Researcher: The target is a bacterial DUF4258 domain-containing protein: MAVRFHPHAQERMSERGATEDEVKATVQQGEQFAAKFGRTGFRRNFALDGEWRGRHYKTKQVEAYAAQEGTDWLVITVITRFF

The starting binder is a nanobody, numbered sequentially along its chain: QVQLQESGGGLVQPGGSLRLSCAASGTFFGDLYVGWYRQAPGKERELVASIDFLGNTEYAESVEGRFTISRDNVKNTLYLQMNSLKPEDTAMYYCRDDYTRSWGQGTQVTVSS

Backbone model:
């Protein structure tokens, strides 16, 4: 099973502070849920205890929305939330 | 933060048409799902239509074939073209951005003879 990234997802990862390792972990080990348009969502929280854009947060949540391609996942977009 | 402003509602006769607009002020508008919801008095808010950034759409069964959702990524604006309007379409219409989980203030659509 491989995790591939749509160019759109790559841009969002950079903009939103999600690393490739975090997104892969989210797809591989995260909570799976059904998403619209035949996609699958994955969600995982990561300990941050650090700054994002000048503000301190304890947790980074990563959500990945992916399309299944055979045995592989194509990540279409990534969402982050900071707490 | 994203702010959402609906417009285009009004009073229209059955069989008429309206085009609703939802303008967004943020940089993350519509990156996941954006959509139109409606709420008639005494009823729960229901999904009318949604669209993602790739252009995939879904519609409530009650509006399929009559309403068209679209978006303009340059203007950062979501639209709902409503044709063949019926009295049961009377409701407050809201747009929603699923990424920010934000709602607009709503625009009233009233269909009466």
């Amino acid at each position: 099973m491989a995790v591939r990234f749509h160019p759109h997802a790559q841009e969002r990862m950079s903009e939103r502070g999600a690393t490739e390792d975090e997104v892969k972990a989210t797809v591989q080990q995260g909570e799976q849920f059904a998403a619209k348009f035949g996609r699958t969502g994955f969600r995982r929280n990561f300990a941050l205890d650090g700054e994002w854009r000048g503000r301190h947060y304890k947790t980074k949540q990563v959500e990945a929305y992916a399309a299944q391609e055979g045995t592989d996942w194509l990540v279409i977009t990534v969402i982050t939330r900071f707490f | 933060q994203v702010q959402l402003q609906e417009s285009g509602g009004g009073l229209v006769q059955p069989g008429g048409s309206l085009r609703l607009s939802c303008a967004a002020s943020g940089t993350f508008f519509g990156d996941l799902y954006v959509g139109w919801y409606r709420q008639a008095p005494g009823k729960e808010r229901e999904l009318v239509a949604s669209i993602d950034f790739l252009g995939n759409t879904e519609y409530a069964e009650s509006v399929e074939g009559r309403f068209t959702i679209s978006r303009d990524n340059v203007k950062n604006t979501l639209y709902l073209q409503m044709n063949s309007l019926k009295p049961e379409d009377t409701a407050m219409y809201y747009c929603r951005d699923d990424y920010t989980r934000s709602w607009g203030q709503g625009t009233q659509v009233t269909v009466s003879s």

What does the site look like?

Modeller: It is rich in positive charge. The target presents H8, R12 and R16 on helices, K36, R39, R43, E63, Y65, I76, T77, I79 and R81 on strands, and H6 and F37 on loops. All structures and outcomes here are computed, not measured.

Researcher: What happens with Y33N/D52R/F53Y/E58R in the nanobody?

Modeller: In CDR1, Y33 lies against target K36 and F37. In CDR2, D52 and E58 form salt bridges with target R39 and K36, and F53 rests on target H8 and I76. Predicted binding is weaker, with no reliable pose. Arginines facing positive partners may be responsible, but no mutation is isolated.

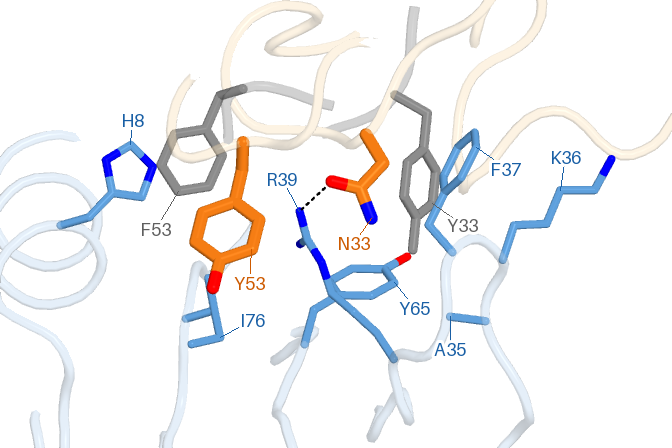
Y33N and F53Y near target H8, K36, F37 and I76, with old side chains gray, new ones orange and target residues blue. In every panel, a dashed line is a polar contact in that particular model; a bond that most other predictions lack is treated as absent in the text.

Researcher: And D31T?

Modeller: D31, in CDR1, forms salt bridges with target R12 and R16 and hydrogen bonds with H8 and T77. The mutation is computed to be unfavorable, and the binder's placement becomes uncertain. Threonine can hydrogen bond, but probably cannot replace the charge pairing.

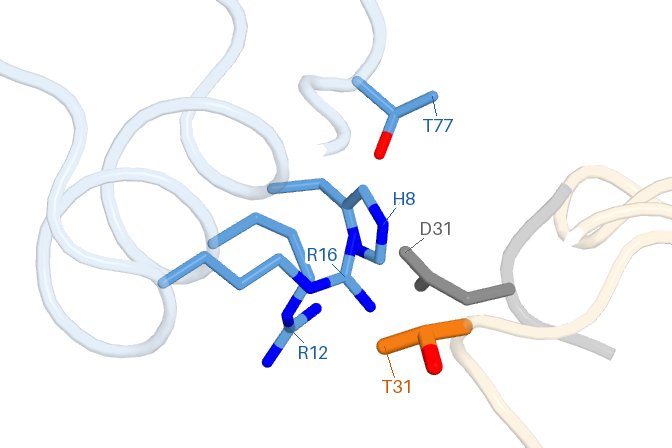
D31T laid onto the earlier design's pose, near target H8, R12, R16 and T77.

Researcher: What about F53N?

Modeller: This removes the ring lying on target H8 and I76. Predicted binding weakens, and no dependable pose emerges. A small, neutral amide may give up that packing without offering anything in return.

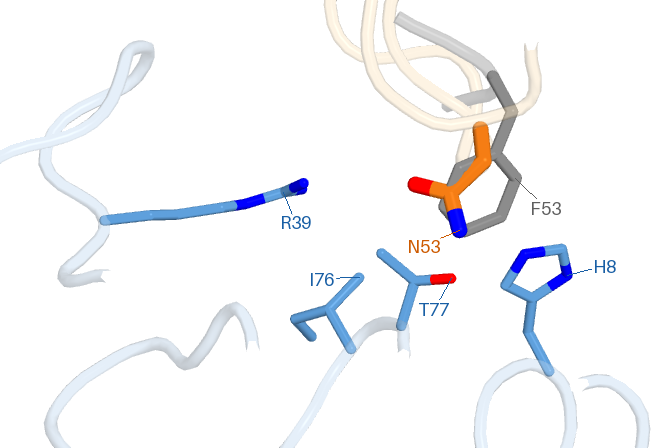
F53N beside target H8, R39, I76 and T77.

Researcher: How does D52M fare?

Modeller: D52 touches target F37 while pairing with R39. The change is computed to be unfavorable, leaving the arrangement unresolved. Methionine could suit an aromatic neighbor, so the missing negative charge is the likelier cause.

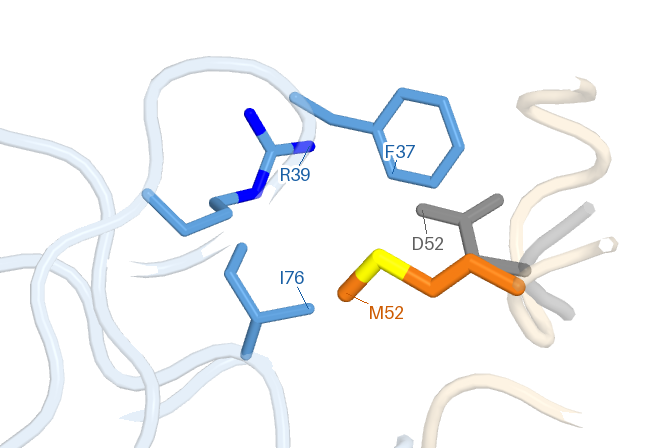
D52M with target F37, R39 and I76.

Researcher: And F53E?

Modeller: Again the ring against target H8 and I76 goes. Predicted binding is stronger, and this variant becomes the current lead. E53 contacts target H8 and T77 and forms a salt bridge with R39, a charge pairing unavailable to asparagine that plausibly explains the gain. Elsewhere, binder Y33 reaches target Y65, framework Y37 hydrogen bonds to target K36, and binder E58 bonds to the target F37 backbone, although binder D31 loses its hydrogen bonds.

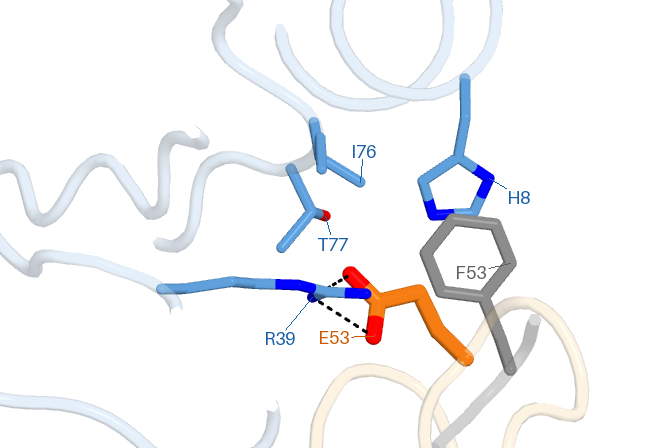
F53E among target H8, R39, I76 and T77.

Researcher: What does R101E do to the current lead?

Modeller: R101, in CDR3, sits near the like charges of target R43 and R81, but also leans on R81 and pairs with E63. The reversal gives weaker predicted binding and no trustworthy pose. Glutamate might please the arginines, yet it would probably repel E63.

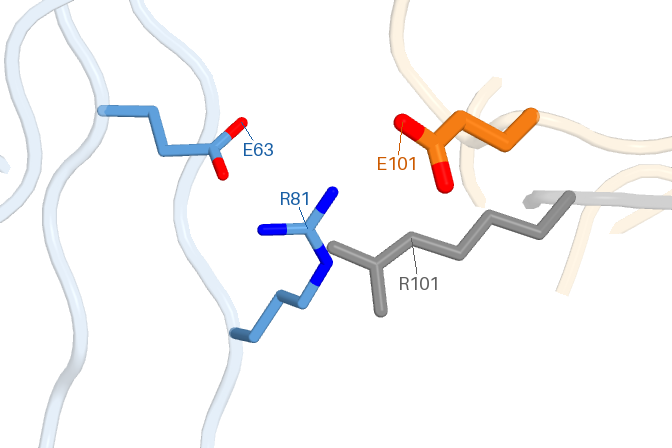
R101E near target E63 and R81.

Researcher: What about Y99E?

Modeller: Y99, also in CDR3, lies against target R16 and I79, and its backbone hydrogen bonds to R81. The mutation is computed to be unfavorable. E99 keeps the I79 and R81 contacts and forms a salt bridge with R16, but binder D31 loses its own hold on R16, while regaining H8. Binder Y33 also leaves target Y65. The new salt bridge seems to replace an existing one here.

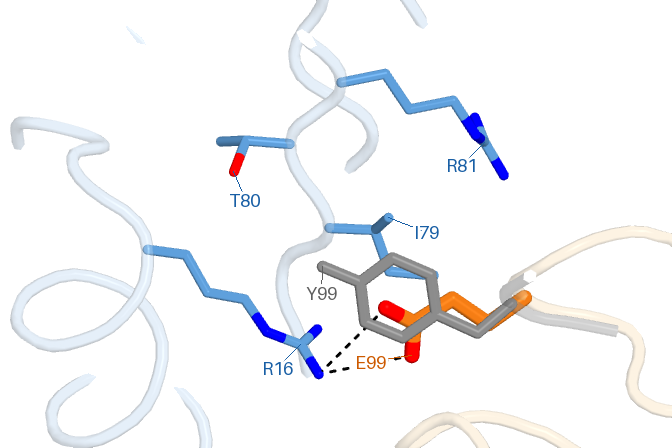
Y99E alongside target R16, I79 and R81.

Researcher: And V34I?

Modeller: V34, in CDR1, has no lasting contact with the target. Predicted binding is weaker, with the pose in doubt. The contacts don't explain this, though extra bulk might disturb the nanobody's own packing.

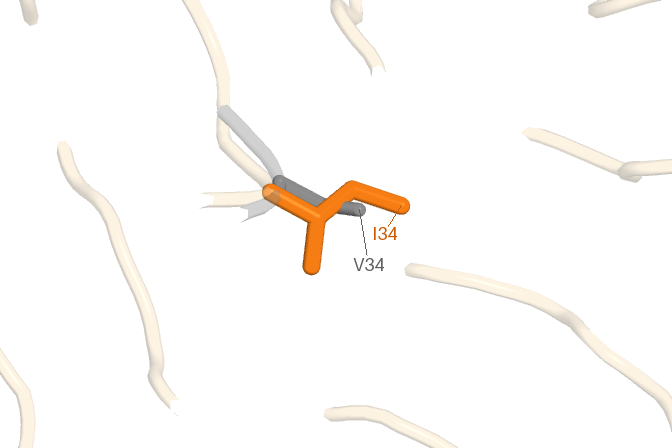
V34I, with no target residue close enough to be drawn.

Researcher: How about Y33D?

Modeller: Y33 nestles against target K36, F37 and Y65 and hydrogen bonds to the K36 backbone. Predicted binding is much weaker, and no convincing complex forms. Despite the nearby lysine, this spot probably needs nonpolar contact, and burying a carboxylate against aromatic rings is costly.

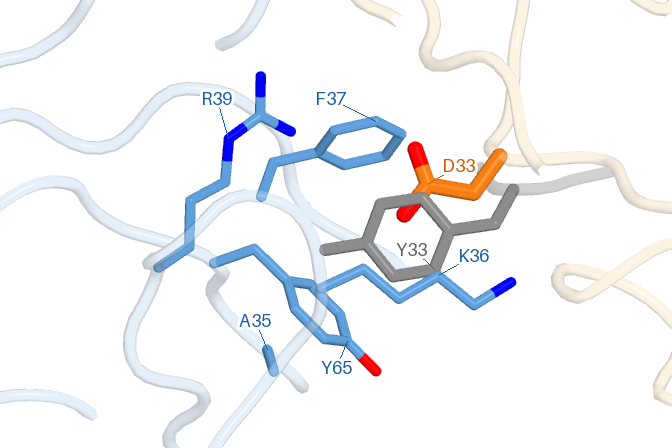
Y33D near target K36, F37 and Y65.

Researcher: What follows from Y99P?

Modeller: It replaces the tyrosine that meets target R16, I79 and R81. This is computed to be unfavorable, and the pose cannot be trusted. Proline restricts the backbone and lacks an amide hydrogen, so it may upset the bond to R81.

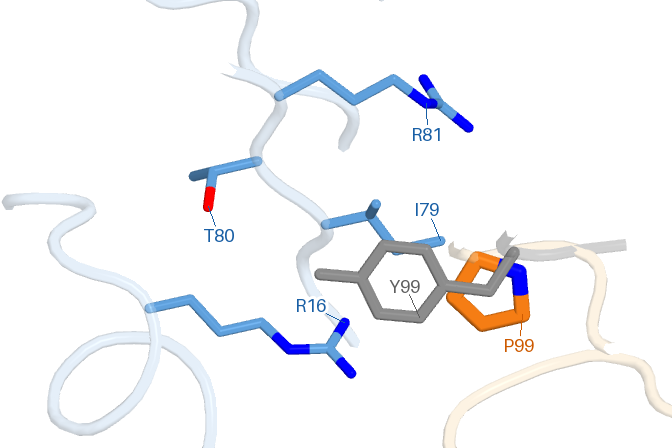
Y99P beside target R16, I79 and R81.

Researcher: And D98I?

Modeller: D98, in CDR3, makes a salt bridge with target K36. Predicted binding comes out far weaker, without a settled pose. Isoleucine offers the lysine no countercharge, which suggests that this pairing is an important anchor.

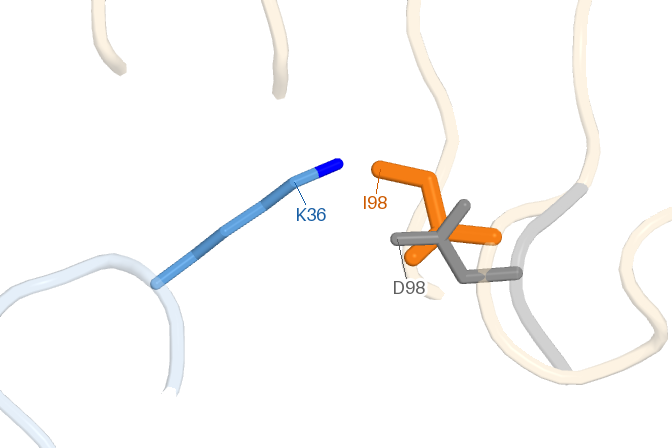
D98I laid onto the earlier design's pose, near target K36.

Researcher: What about D31Y/E53D/Y99I/R101S?

Modeller: Binder D31 pairs with target R16, E53 with R39 and R101 with E63, while Y99 covers target R16 and I79. The combination is computed to be strongly unfavorable, and its placement is unclear. Removing or shortening several charged side chains may add up, but their individual shares are unknown.

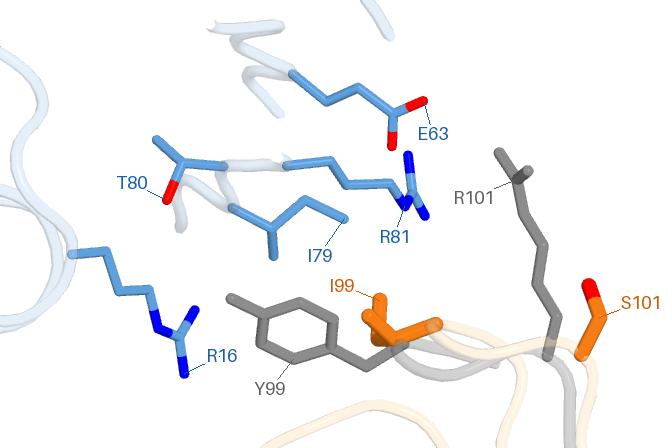
Y99I and R101S laid onto the earlier design's pose, near target R16, E63, I79 and R81.

Researcher: And F29I/Y33P/Y99E/T100S?

Modeller: Binder F29 in CDR1 and T100 in CDR3 make no persistent target contact. Y33 meets target K36, F37 and Y65, and Y99 meets R16, I79 and R81. Predicted binding is much stronger, making this the current lead.

P33 keeps the packing against target K36 and F37, consistent with a nonpolar preference there. E99 pairs with target R16 and retains I79 and R81, and this time binder D31 holds R16 too, while hydrogen bonding to H8 and T77. Binder F28 gains contact with target R12, E58 loses its backbone bond to F37, and I29 and S100 stay clear of the target. Since Y99E alone is unfavorable, its companions evidently matter, perhaps by reshaping the loops, but none can be credited individually.

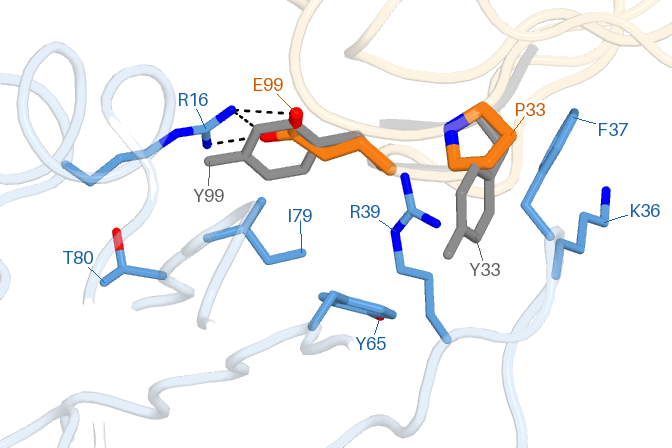
Y99E and Y33P with target R16, K36, F37 and I79.

Researcher: How does G30H/P33W/D52W/T57Q compare with the current lead?

Modeller: Binder G30 in CDR1 only grazes target H8, and T57 in CDR2 brushes F37. P33 sits against target K36 and F37, and D52 pairs with R39. The set is computed to be highly unfavorable, with no credible pose. The tryptophans may crowd F37, and the acid at 52 is gone, though the causes cannot be separated.

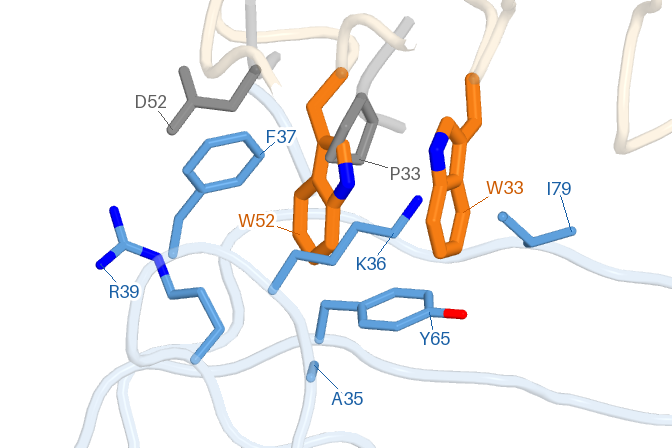
D52W and P33W near target K36, F37 and R39.

Researcher: What about E99K?

Modeller: E99 pairs with target R16, touches I79 and bonds through its backbone to R81. Predicted binding is far weaker. K99 makes only glancing contact with R81, binder F28 and D31 come off target R12, and D31 loses its bond to H8. Repulsion from R16 probably loosens the neighboring CDR1 contacts as well.

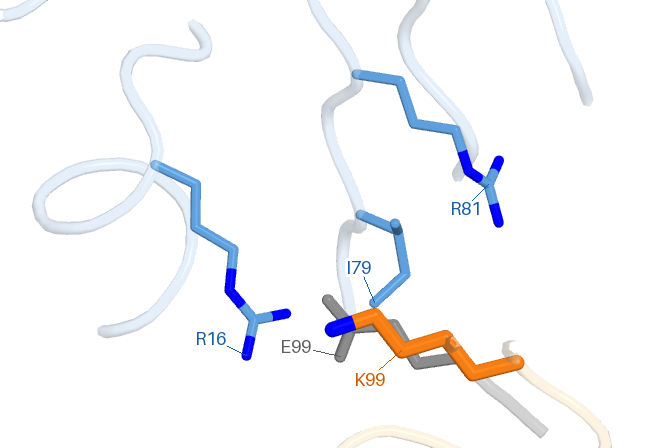
E99K beside target R16, I79 and R81.

Researcher: And R101S?

Modeller: In the current lead, R101 lies near target R43 and R81, with no steady E63 salt bridge. The mutation is computed to be very unfavorable, leaving no reliable pose. The contacts don't account for this, since removing a like charge might be expected to help. Arginine may support the CDR3 shape, which would also fit R101E.

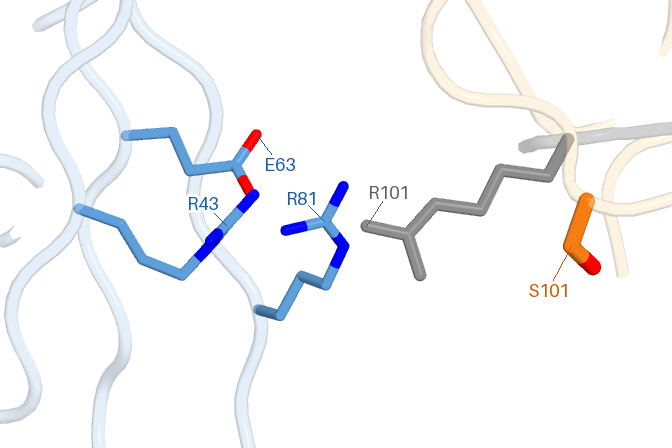
R101S near target R43, E63 and R81.

Researcher: Which design is best overall?

Modeller: The one carrying F29I/Y33P/F53E/Y99E/T100S: QVQLQESGGGLVQPGGSLRLSCAASGTFIGDLPVGWYRQAPGKERELVASIDELGNTEYAESVEGRFTISRDNVKNTLYLQMNSLKPEDTAMYYCRDDESRSWGQGTQVTVSS

Its modelled interface is confident, and predicted binding is much stronger than at the start.

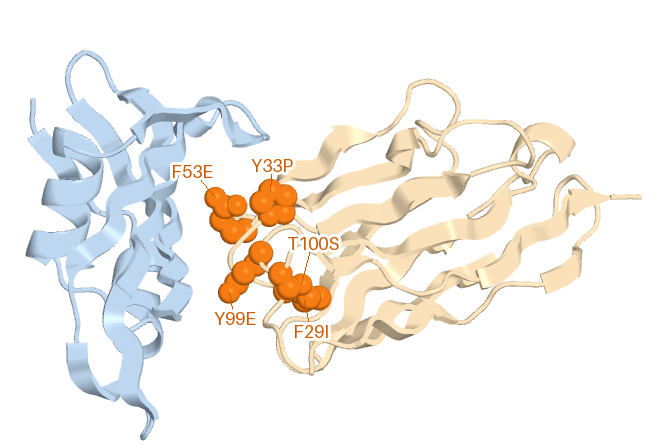
The whole final complex, with the target pale blue, the binder pale orange and side chains that differ from the start as orange spheres.

Researcher: So what does this target want from a binder?

Modeller: The predictions favor acids placed against particular positive residues: binder D31 at target R12 and R16, D52 and E53 at R39, and D98 at K36. E99 joins them at R16, but is favored only alongside its companion mutations. Nonpolar contacts complete the final interface, with binder P33 on target K36 and F37, L32 on Y65 and I79, and L54 on H6 and I76.

The predictions argue against neutralizing the acids at binder positions 31, 52 and 98, putting lysine or proline at 99, or enlarging V34 to isoleucine. Nor do they favor negative charge everywhere: aspartate at 33 is unfavorable, and position 101 does best as arginine despite its positive neighbors.